User: The target is a TXK-like tyrosine-protein kinase from Euteleostomi, possibly just one domain: MTRYVLDNQYTSSMGSRFPVKWSPPEVLHFNKFSNKSDVWSFGMLMWEVFSEGKTPFENRSNLEVVEEVTQGGRLYRPHRASAHIYNIMYRCWHERPHGRPSFSELLQIIRLITEEETDT

The starting design is a 90-residue minibinder: QYENIDKLSEKEKIILKYDEKLEILAKLEKEGKISKKKASKVANIIYAIKSFIESKDEPFSPKEILLVLMDQVEKLKKEDEEEEEDDDNQ

Backbone model:
């Protein structure tokens, strides 16, 4: 079941760079898209920005990413991200969709952390 | 002359990676592997970050990036509210 989704949508060389590595467990396993799966993808984009363009799960195949994410594996903190910034993206990667912030909640969290990042 | 990416500035390397992501996103949409709606949401964020980085003479600061991200989250929230029921599949 999960393999069919991977084989059908994510098995090309391009698929390994983007949709699988940005997909939460419920998309990878059940193809369940929602606003909360978009929140997960936002967290991945945020990680890439603070990693200055690094590829998430570098040197991992799509199958390895699915296994790692399913078992609770998450990306490490980027060097350019403070612990507070990392906490934002990490919250986007909660295993269950309802445990992730909504975009409304995410906006409030980012606003708060942005004031803490006011050093020059 | 132009043999590899290692001769580019860090800014140029980051921009190149975002251009590559936009190309991948467009191809996935054209192939039907990602919806037009999802592709547009992700592309808009990438465009905003890329435009911000292109407009600066210095490396980004974390605060400046967070401000751009805040704007994009607000737009995503609004777009989701506008599409709640049915949308066009293309």
């Amino acid at each position: 079941m999960t393999r069919y989704v991977l084989d059908n949508q994510y098995t090309s060389s391009m698929g390994s760079r983007f949709p699988v590595k940005w997909s939460p467990p419920e998309v990878l396993h059940f193809n369940k898209f929602s606003n909360k799966s978009d929140v997960w993808s936002f967290g991945m984009l945020m990680w890439e920005v603070f990693s200055e363009g690094k590829t998430p799960f570098e040197n991992r195949s799509n199958l390895e990413v699915v296994e790692e994410v399913t078992q609770g594996g998450r990306l490490y903190r980027p060097h350019r991200a403070s612990a507070h910034i990392y906490n934002i993206m990490y919250r986007c990667w909660h295993e269950r969709p309802h445990g992730r912030p909504s975009f409304s909640e995410l906006l409030q969290i980012i606003r708060l952390i942005t004031e803490e990042e006011t050093d020059t | 002359q132009y043999e590899n990416i290692d001769k580019l500035s860090e800014k140029e390397k980051i921009i190149l990676k975002y251009d590559e992501k936009l190309e991948i996103l467009a191809k996935l949409e054209k192939e039907g592997k990602i919806s037009k709606k999802k592709a547009s949401k992700v592309a808009n964020i990438i465009y905003a970050i890329k435009s911000f980085i292109e407009s600066k003479d210095e490396p980004f600061s974390p605060k400046e990036i967070l401000l751009v991200l805040m704007d994009q989250v607000e737009k995503l929230k609004k777009e989701d509210e506008e599409e709640e029921e049915d949308d066009d599949n293309q």

Where does it sit?

Advisor: Binder helix 3 lies along a hydrophobic surface that includes the target's Phe42, Phe50, Leu107 and Ile110. Helices 1 and 2 reach the target's Phe18, Trp22, Asp38 and Glu48. All structures and binding effects here come from computation, not measurement.

User: Does E20K with K50H make the binder less effective?

Advisor: Yes, it is predicted to be less effective. Neither position touches the target steadily, before or after. The pose shifts and binder Lys38 loses its hydrogen bond to target Ser41, but the contacts don't show why. The starting design remains the current lead.

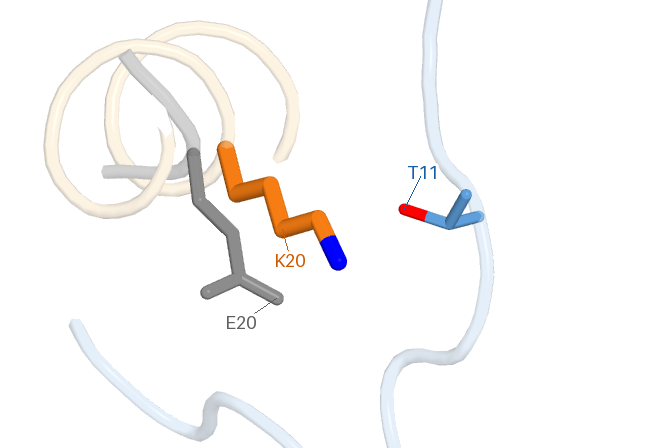
E20K near target Thr11, with the old side chain gray, the new one orange and the target blue. Here and below, any dashes link polar atoms that lie close in one sampled model; a bond that most other predictions lack is treated as absent in the text.

User: Tell me plainly whether I14M with L66Y helps or harms.

Advisor: It harms predicted binding badly. Binder Ile14 rests against target Glu52, and Leu66 nestles among the target's Phe50, Ile85, Ile110 and Thr114. The variant has no reliable placement; tyrosine may be too large and polar for that pocket.

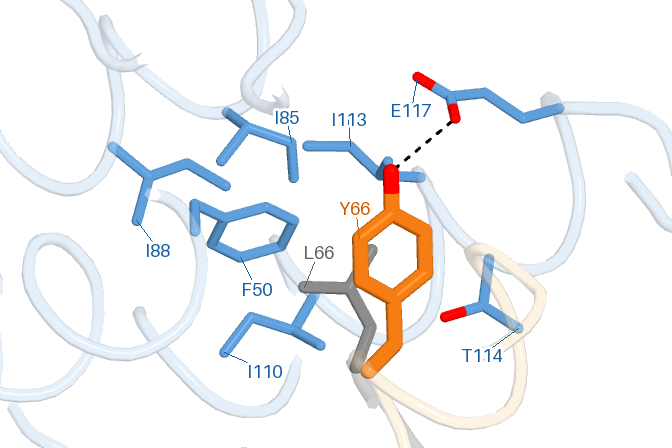
L66Y among target Phe50, Ile85, Ile110 and Thr114.

User: Should I expect L25R with L76K to boost binding?

Advisor: No, expect a steep decline. The two leucines cover the target's Phe18 and Phe103, respectively, and the variant cannot be placed with confidence. Charged side chains probably make poor covers for these hydrophobic patches.

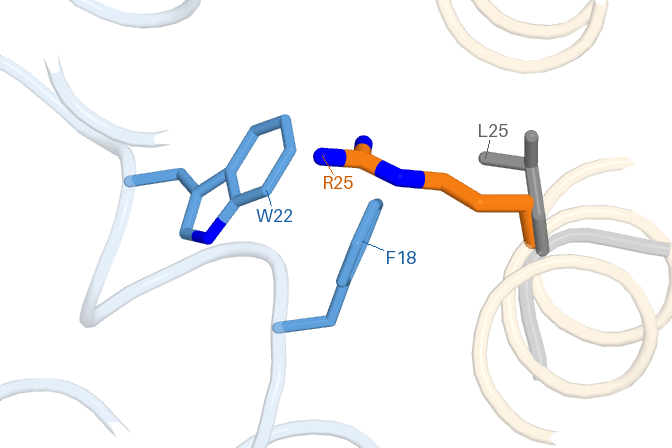
L25R beside target Phe18 and Trp22.

User: Does K21E with I24M make this a better binder?

Advisor: Yes, a much better one, as modelled. Binder position 21 trades a salt bridge with target Glu48 for one with the target's own Lys21 and touches target Trp22, though Glu48 is now a nearby like charge. Where binder Ile24 only grazes target Phe18, the longer, flexible Met24 reaches the target's Pro19 and Trp22. Either edit could drive the gain, and both enter the current lead.

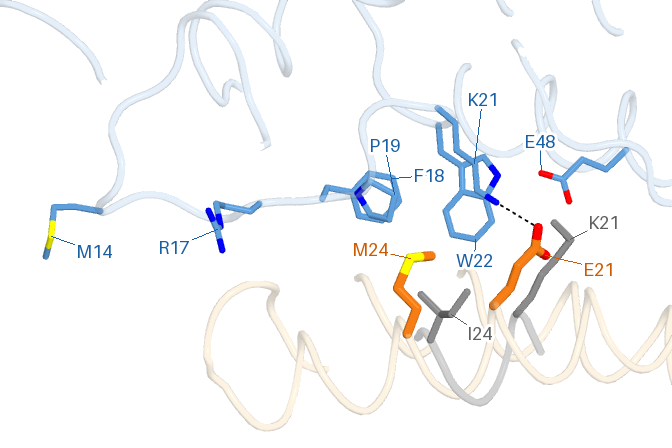
K21E and I24M with target Phe18, Pro19, Lys21, Trp22 and Glu48.

User: Would the Y18S and I65L variant be preferred over the current lead?

Advisor: No, the lead is predicted to bind far better. Serine gives up binder Tyr18's light contacts with the target's Glu48, Val49 and Gly53. Binder Leu65 meets target Val49 and Phe50 just as isoleucine does, so the contacts hardly explain so large a drop.

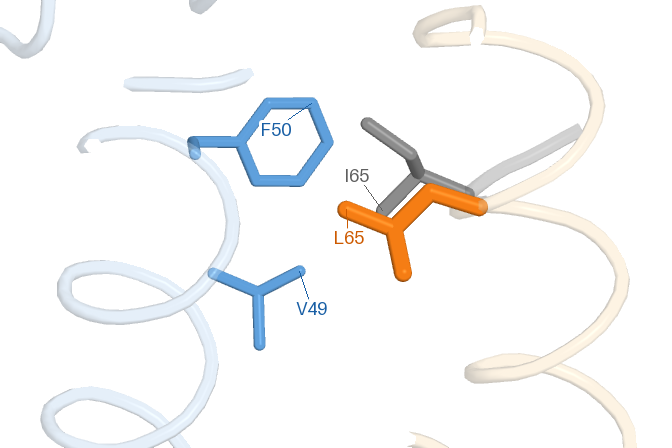
I65L beside target Val49 and Phe50.

User: What do L69W and E74G do to affinity?

Advisor: They sharply reduce predicted affinity. In the lead, Leu69 lies against target Phe42 and Met46, and Glu74 against target Leu107. No dependable pose emerges for the variant. Tryptophan may crowd the interface, and glycine may loosen helix 3.

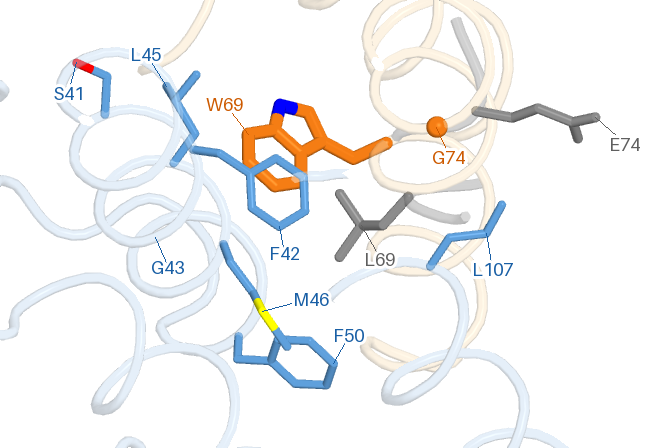
L69W and E74G with target Phe42, Met46 and Leu107.

User: Does K38R with V73A render the binder less effective?

Advisor: Yes, modelled binding is weaker. Binder Arg38 still touches target Phe33, but loses lysine's salt bridge to target Asp38, hydrogen bond to Ser41 and contact with Phe18. The smaller binder Ala73 lets go of target Phe103 and Leu106. The lost polar bonds are a plausible cause, though this trial doesn't isolate them.

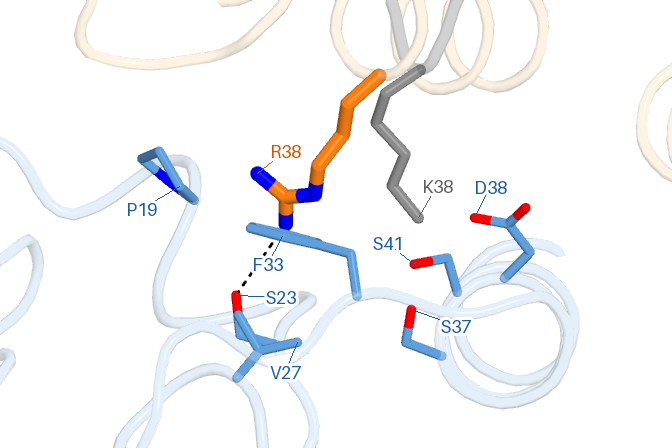
K38R near target Phe33, Asp38 and Ser41.

User: Do K17R and V73I help or harm?

Advisor: They harm computed binding greatly. Binder Arg17 keeps the salt bridge to target Glu48 but loses lysine's hydrogen bonds to the target backbone at Gly53 and Lys54. Binder Ile73 retains valine's partners except target Leu106. Binder Met24 and Leu25 also leave target Trp22, suggesting that helix 1 sits less snugly.

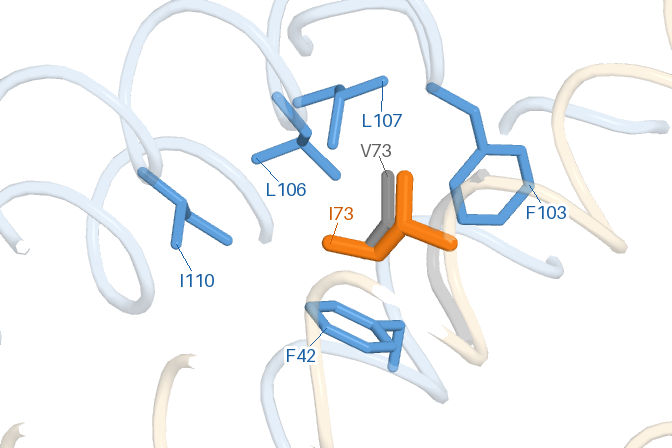
V73I among target Phe42, Phe103, Leu106 and Leu107.

User: Should I expect a boost from K17R with E21L?

Advisor: No, expect a large decline. Binder position 17 loses its backbone hydrogen bonds and its salt bridge to target Glu48, while Leu21 cannot pair with target Lys21 as glutamate does. Binder Met24 also comes off target Pro19 and Trp22. Those charge pairs may help anchor helix 1.

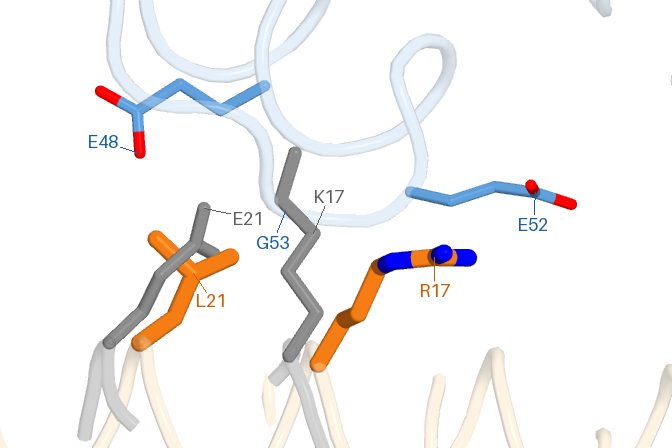
K17R and E21L near target Glu48, Glu52 and Gly53.

User: Do K41S and L66D make a better binder?

Advisor: No, a far worse one by prediction. The lead's Lys41 pairs with target Asp38, and its Leu66 fills the pocket by target Phe50 and Ile110. The variant finds no convincing pose. Burying aspartate's charge there is probably costly, and serine cannot form the salt bridge.

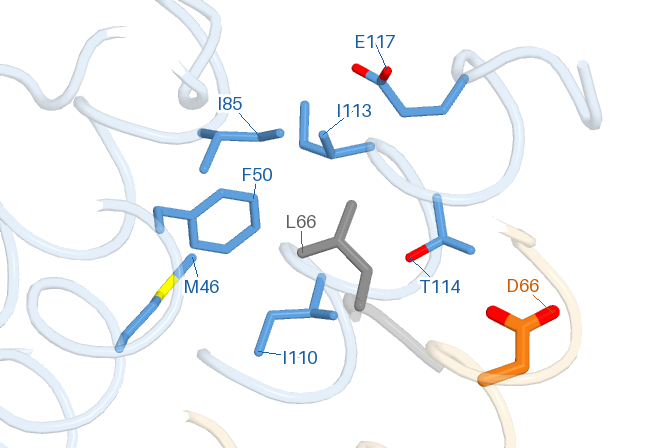
L66D among target Phe50, Ile85, Ile110 and Thr114.

User: Would I34V with F60H be preferred over the current lead?

Advisor: No, the lead is expected to bind much better. The shorter binder Val34 loses target Phe18. Binder His60 only brushes target Arg80, with which Phe60 makes a backbone hydrogen bond. These loop residues may help seat the helices, since binder Met24 also loses target Pro19.

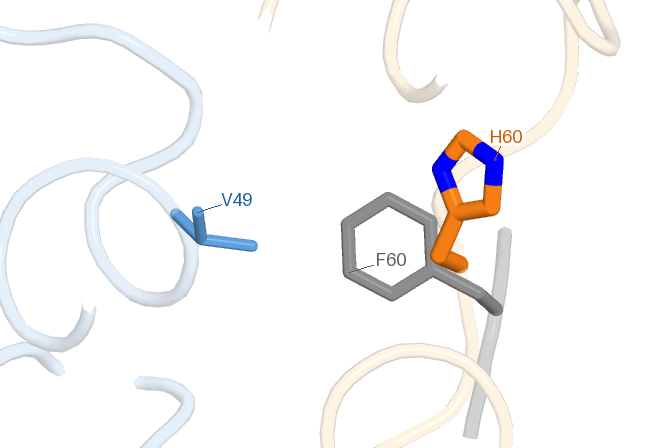
F60H with target Val49.

User: What happens to affinity with I45L and K63L?

Advisor: Predicted affinity falls a long way. Binder Leu45 keeps the target's Leu45 and adds its Phe42. But where binder Lys63 stretches along target Thr114, Glu117 and Thr118, leucine retains only Glu117, perhaps suiting that polar patch less well. Binder Ile65 also loses target Phe50.

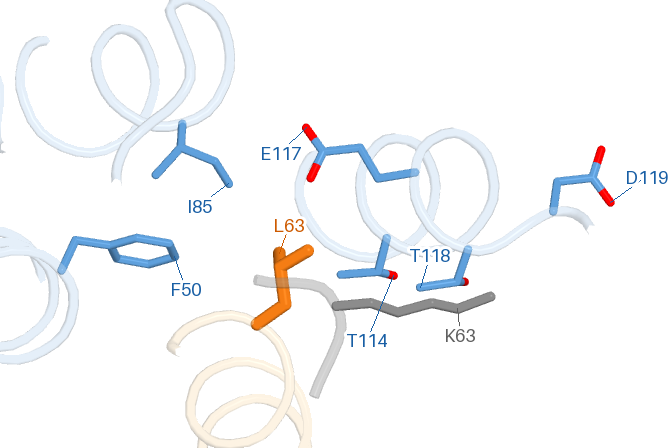
K63L near target Thr114, Glu117 and Thr118.

User: Do K33Q and I65F make the binder less effective?

Advisor: Yes, far less effective in the prediction. Binder Gln33 settles against target Arg17, which lysine only skims, and binder Phe65 keeps target Val49 and Phe50. Binder Val42 loses target Leu45, but the contacts leave the size of the drop unexplained.

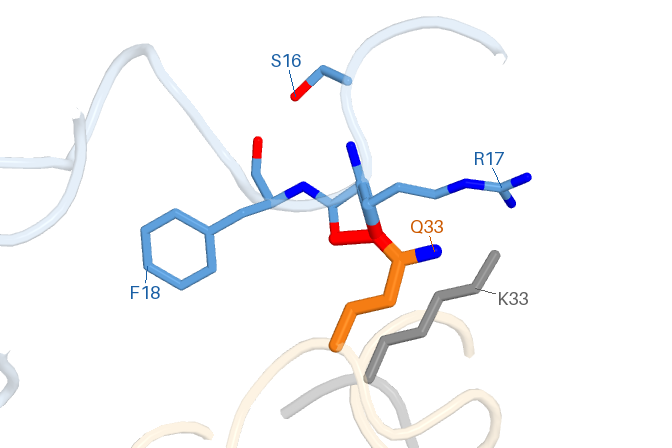
K33Q beside target Ser16, Arg17 and Phe18.

User: Tell me whether L69F with V73A helps or harms.

Advisor: It helps predicted binding. Binder Phe69 keeps leucine's contacts with target Phe42 and Met46 and extends to Leu45 and Val49. Binder Ala73 gives up target Phe103 and Leu106. Because V73A also appears in a losing pair, the ring is the likelier contributor, perhaps with alanine making room, but neither is tested alone. Both join the current lead.

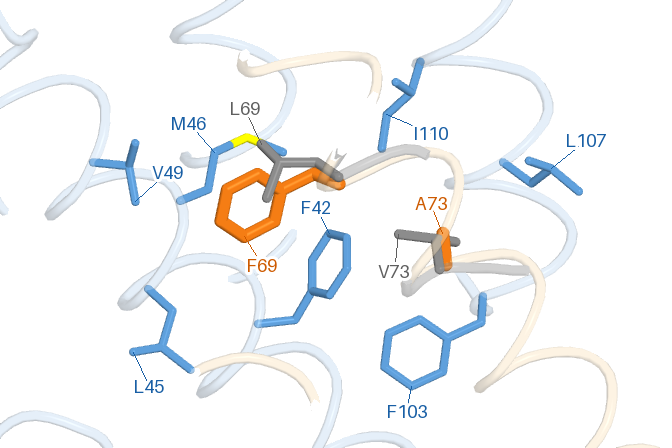
L69F and V73A with target Phe42, Leu45, Met46, Val49 and Leu107.

User: Should I expect I34L with K63I to boost binding?

Advisor: No, expect a severe decline. The lead's Ile34 touches target Phe18 and its Lys63 touches target Thr114. The variant's placement is too uncertain for contacts to explain the result, although both positions also figure in earlier losing pairs.

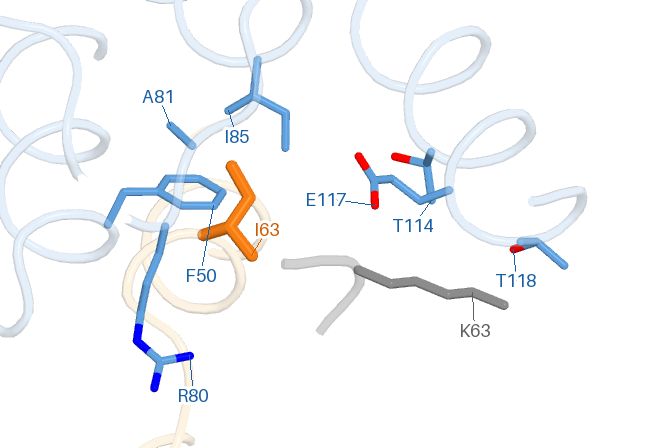
K63I near target Thr114, Glu117 and Thr118.

User: Does E31D with K33F make a better binder?

Advisor: No, predicted binding is about the same. Binder position 31 has no lasting target contact either way. Binder Phe33 exchanges lysine's contact with target Ser16 for packing and a backbone-to-backbone hydrogen bond with target Arg17. The current lead stays.

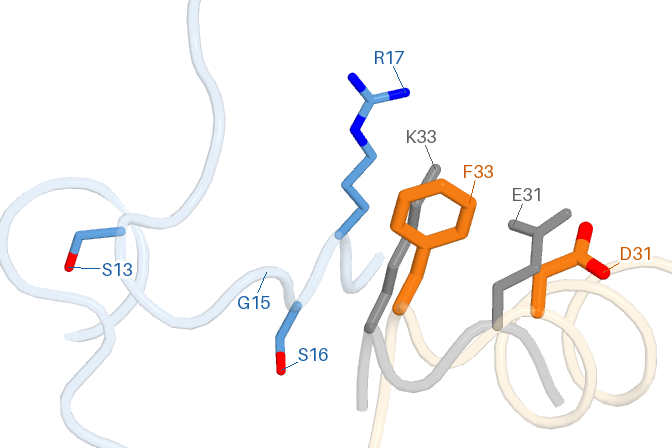
E31D and K33F near target Ser16 and Arg17.

User: Which design is best overall?

Advisor: The one carrying K21E, I24M, L69F and V73A, predicted to bind far better than the start, with a confidently modelled interface: QYENIDKLSEKEKIILKYDEELEMLAKLEKEGKISKKKASKVANIIYAIKSFIESKDEPFSPKEILLVFMDQAEKLKKEDEEEEEDDDNQ

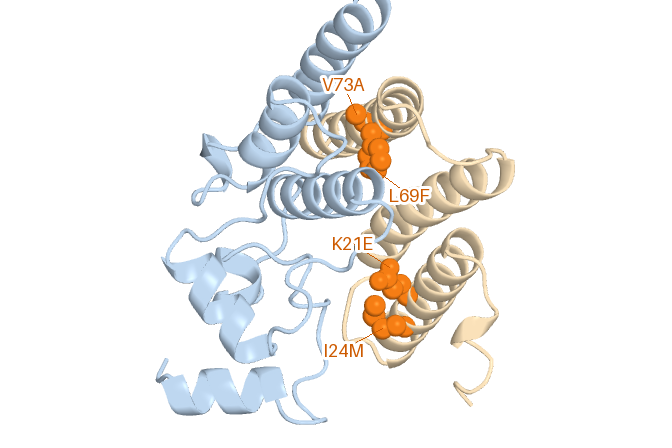
The final complex, with the target pale blue, the binder pale orange and the side chains from K21E, I24M, L69F and V73A as orange spheres.

User: What does this target want from a binder?

Advisor: The predictions favor a fitted hydrophobic face on binder helix 3: Leu66 in the pocket by target Phe50 and Ile110, Ile65 against target Val49, and Phe69, paired with a small Ala73, over target Phe42. They also favor nonpolar cover for the target's Phe18, Pro19 and Trp22, supplied by binder Met24, Leu25 and Ile34.

Around those patches, they favor matched charges: binder Glu21 with target Lys21, binder Lys17 with target Glu48, and binder Lys38 and Lys41 with target Asp38.

The edits come in pairs, so blame for any single one is an inference. Still, the predictions argue against charge at binder positions 25, 66 and 76, tyrosine at 66, tryptophan at 69 and glycine within helix 3. They also discourage replacing the binder's Tyr18, Phe60 or Lys63. Even conservative swaps, such as arginine for an interface lysine or leucine for an interface isoleucine, accompany weaker predicted binding.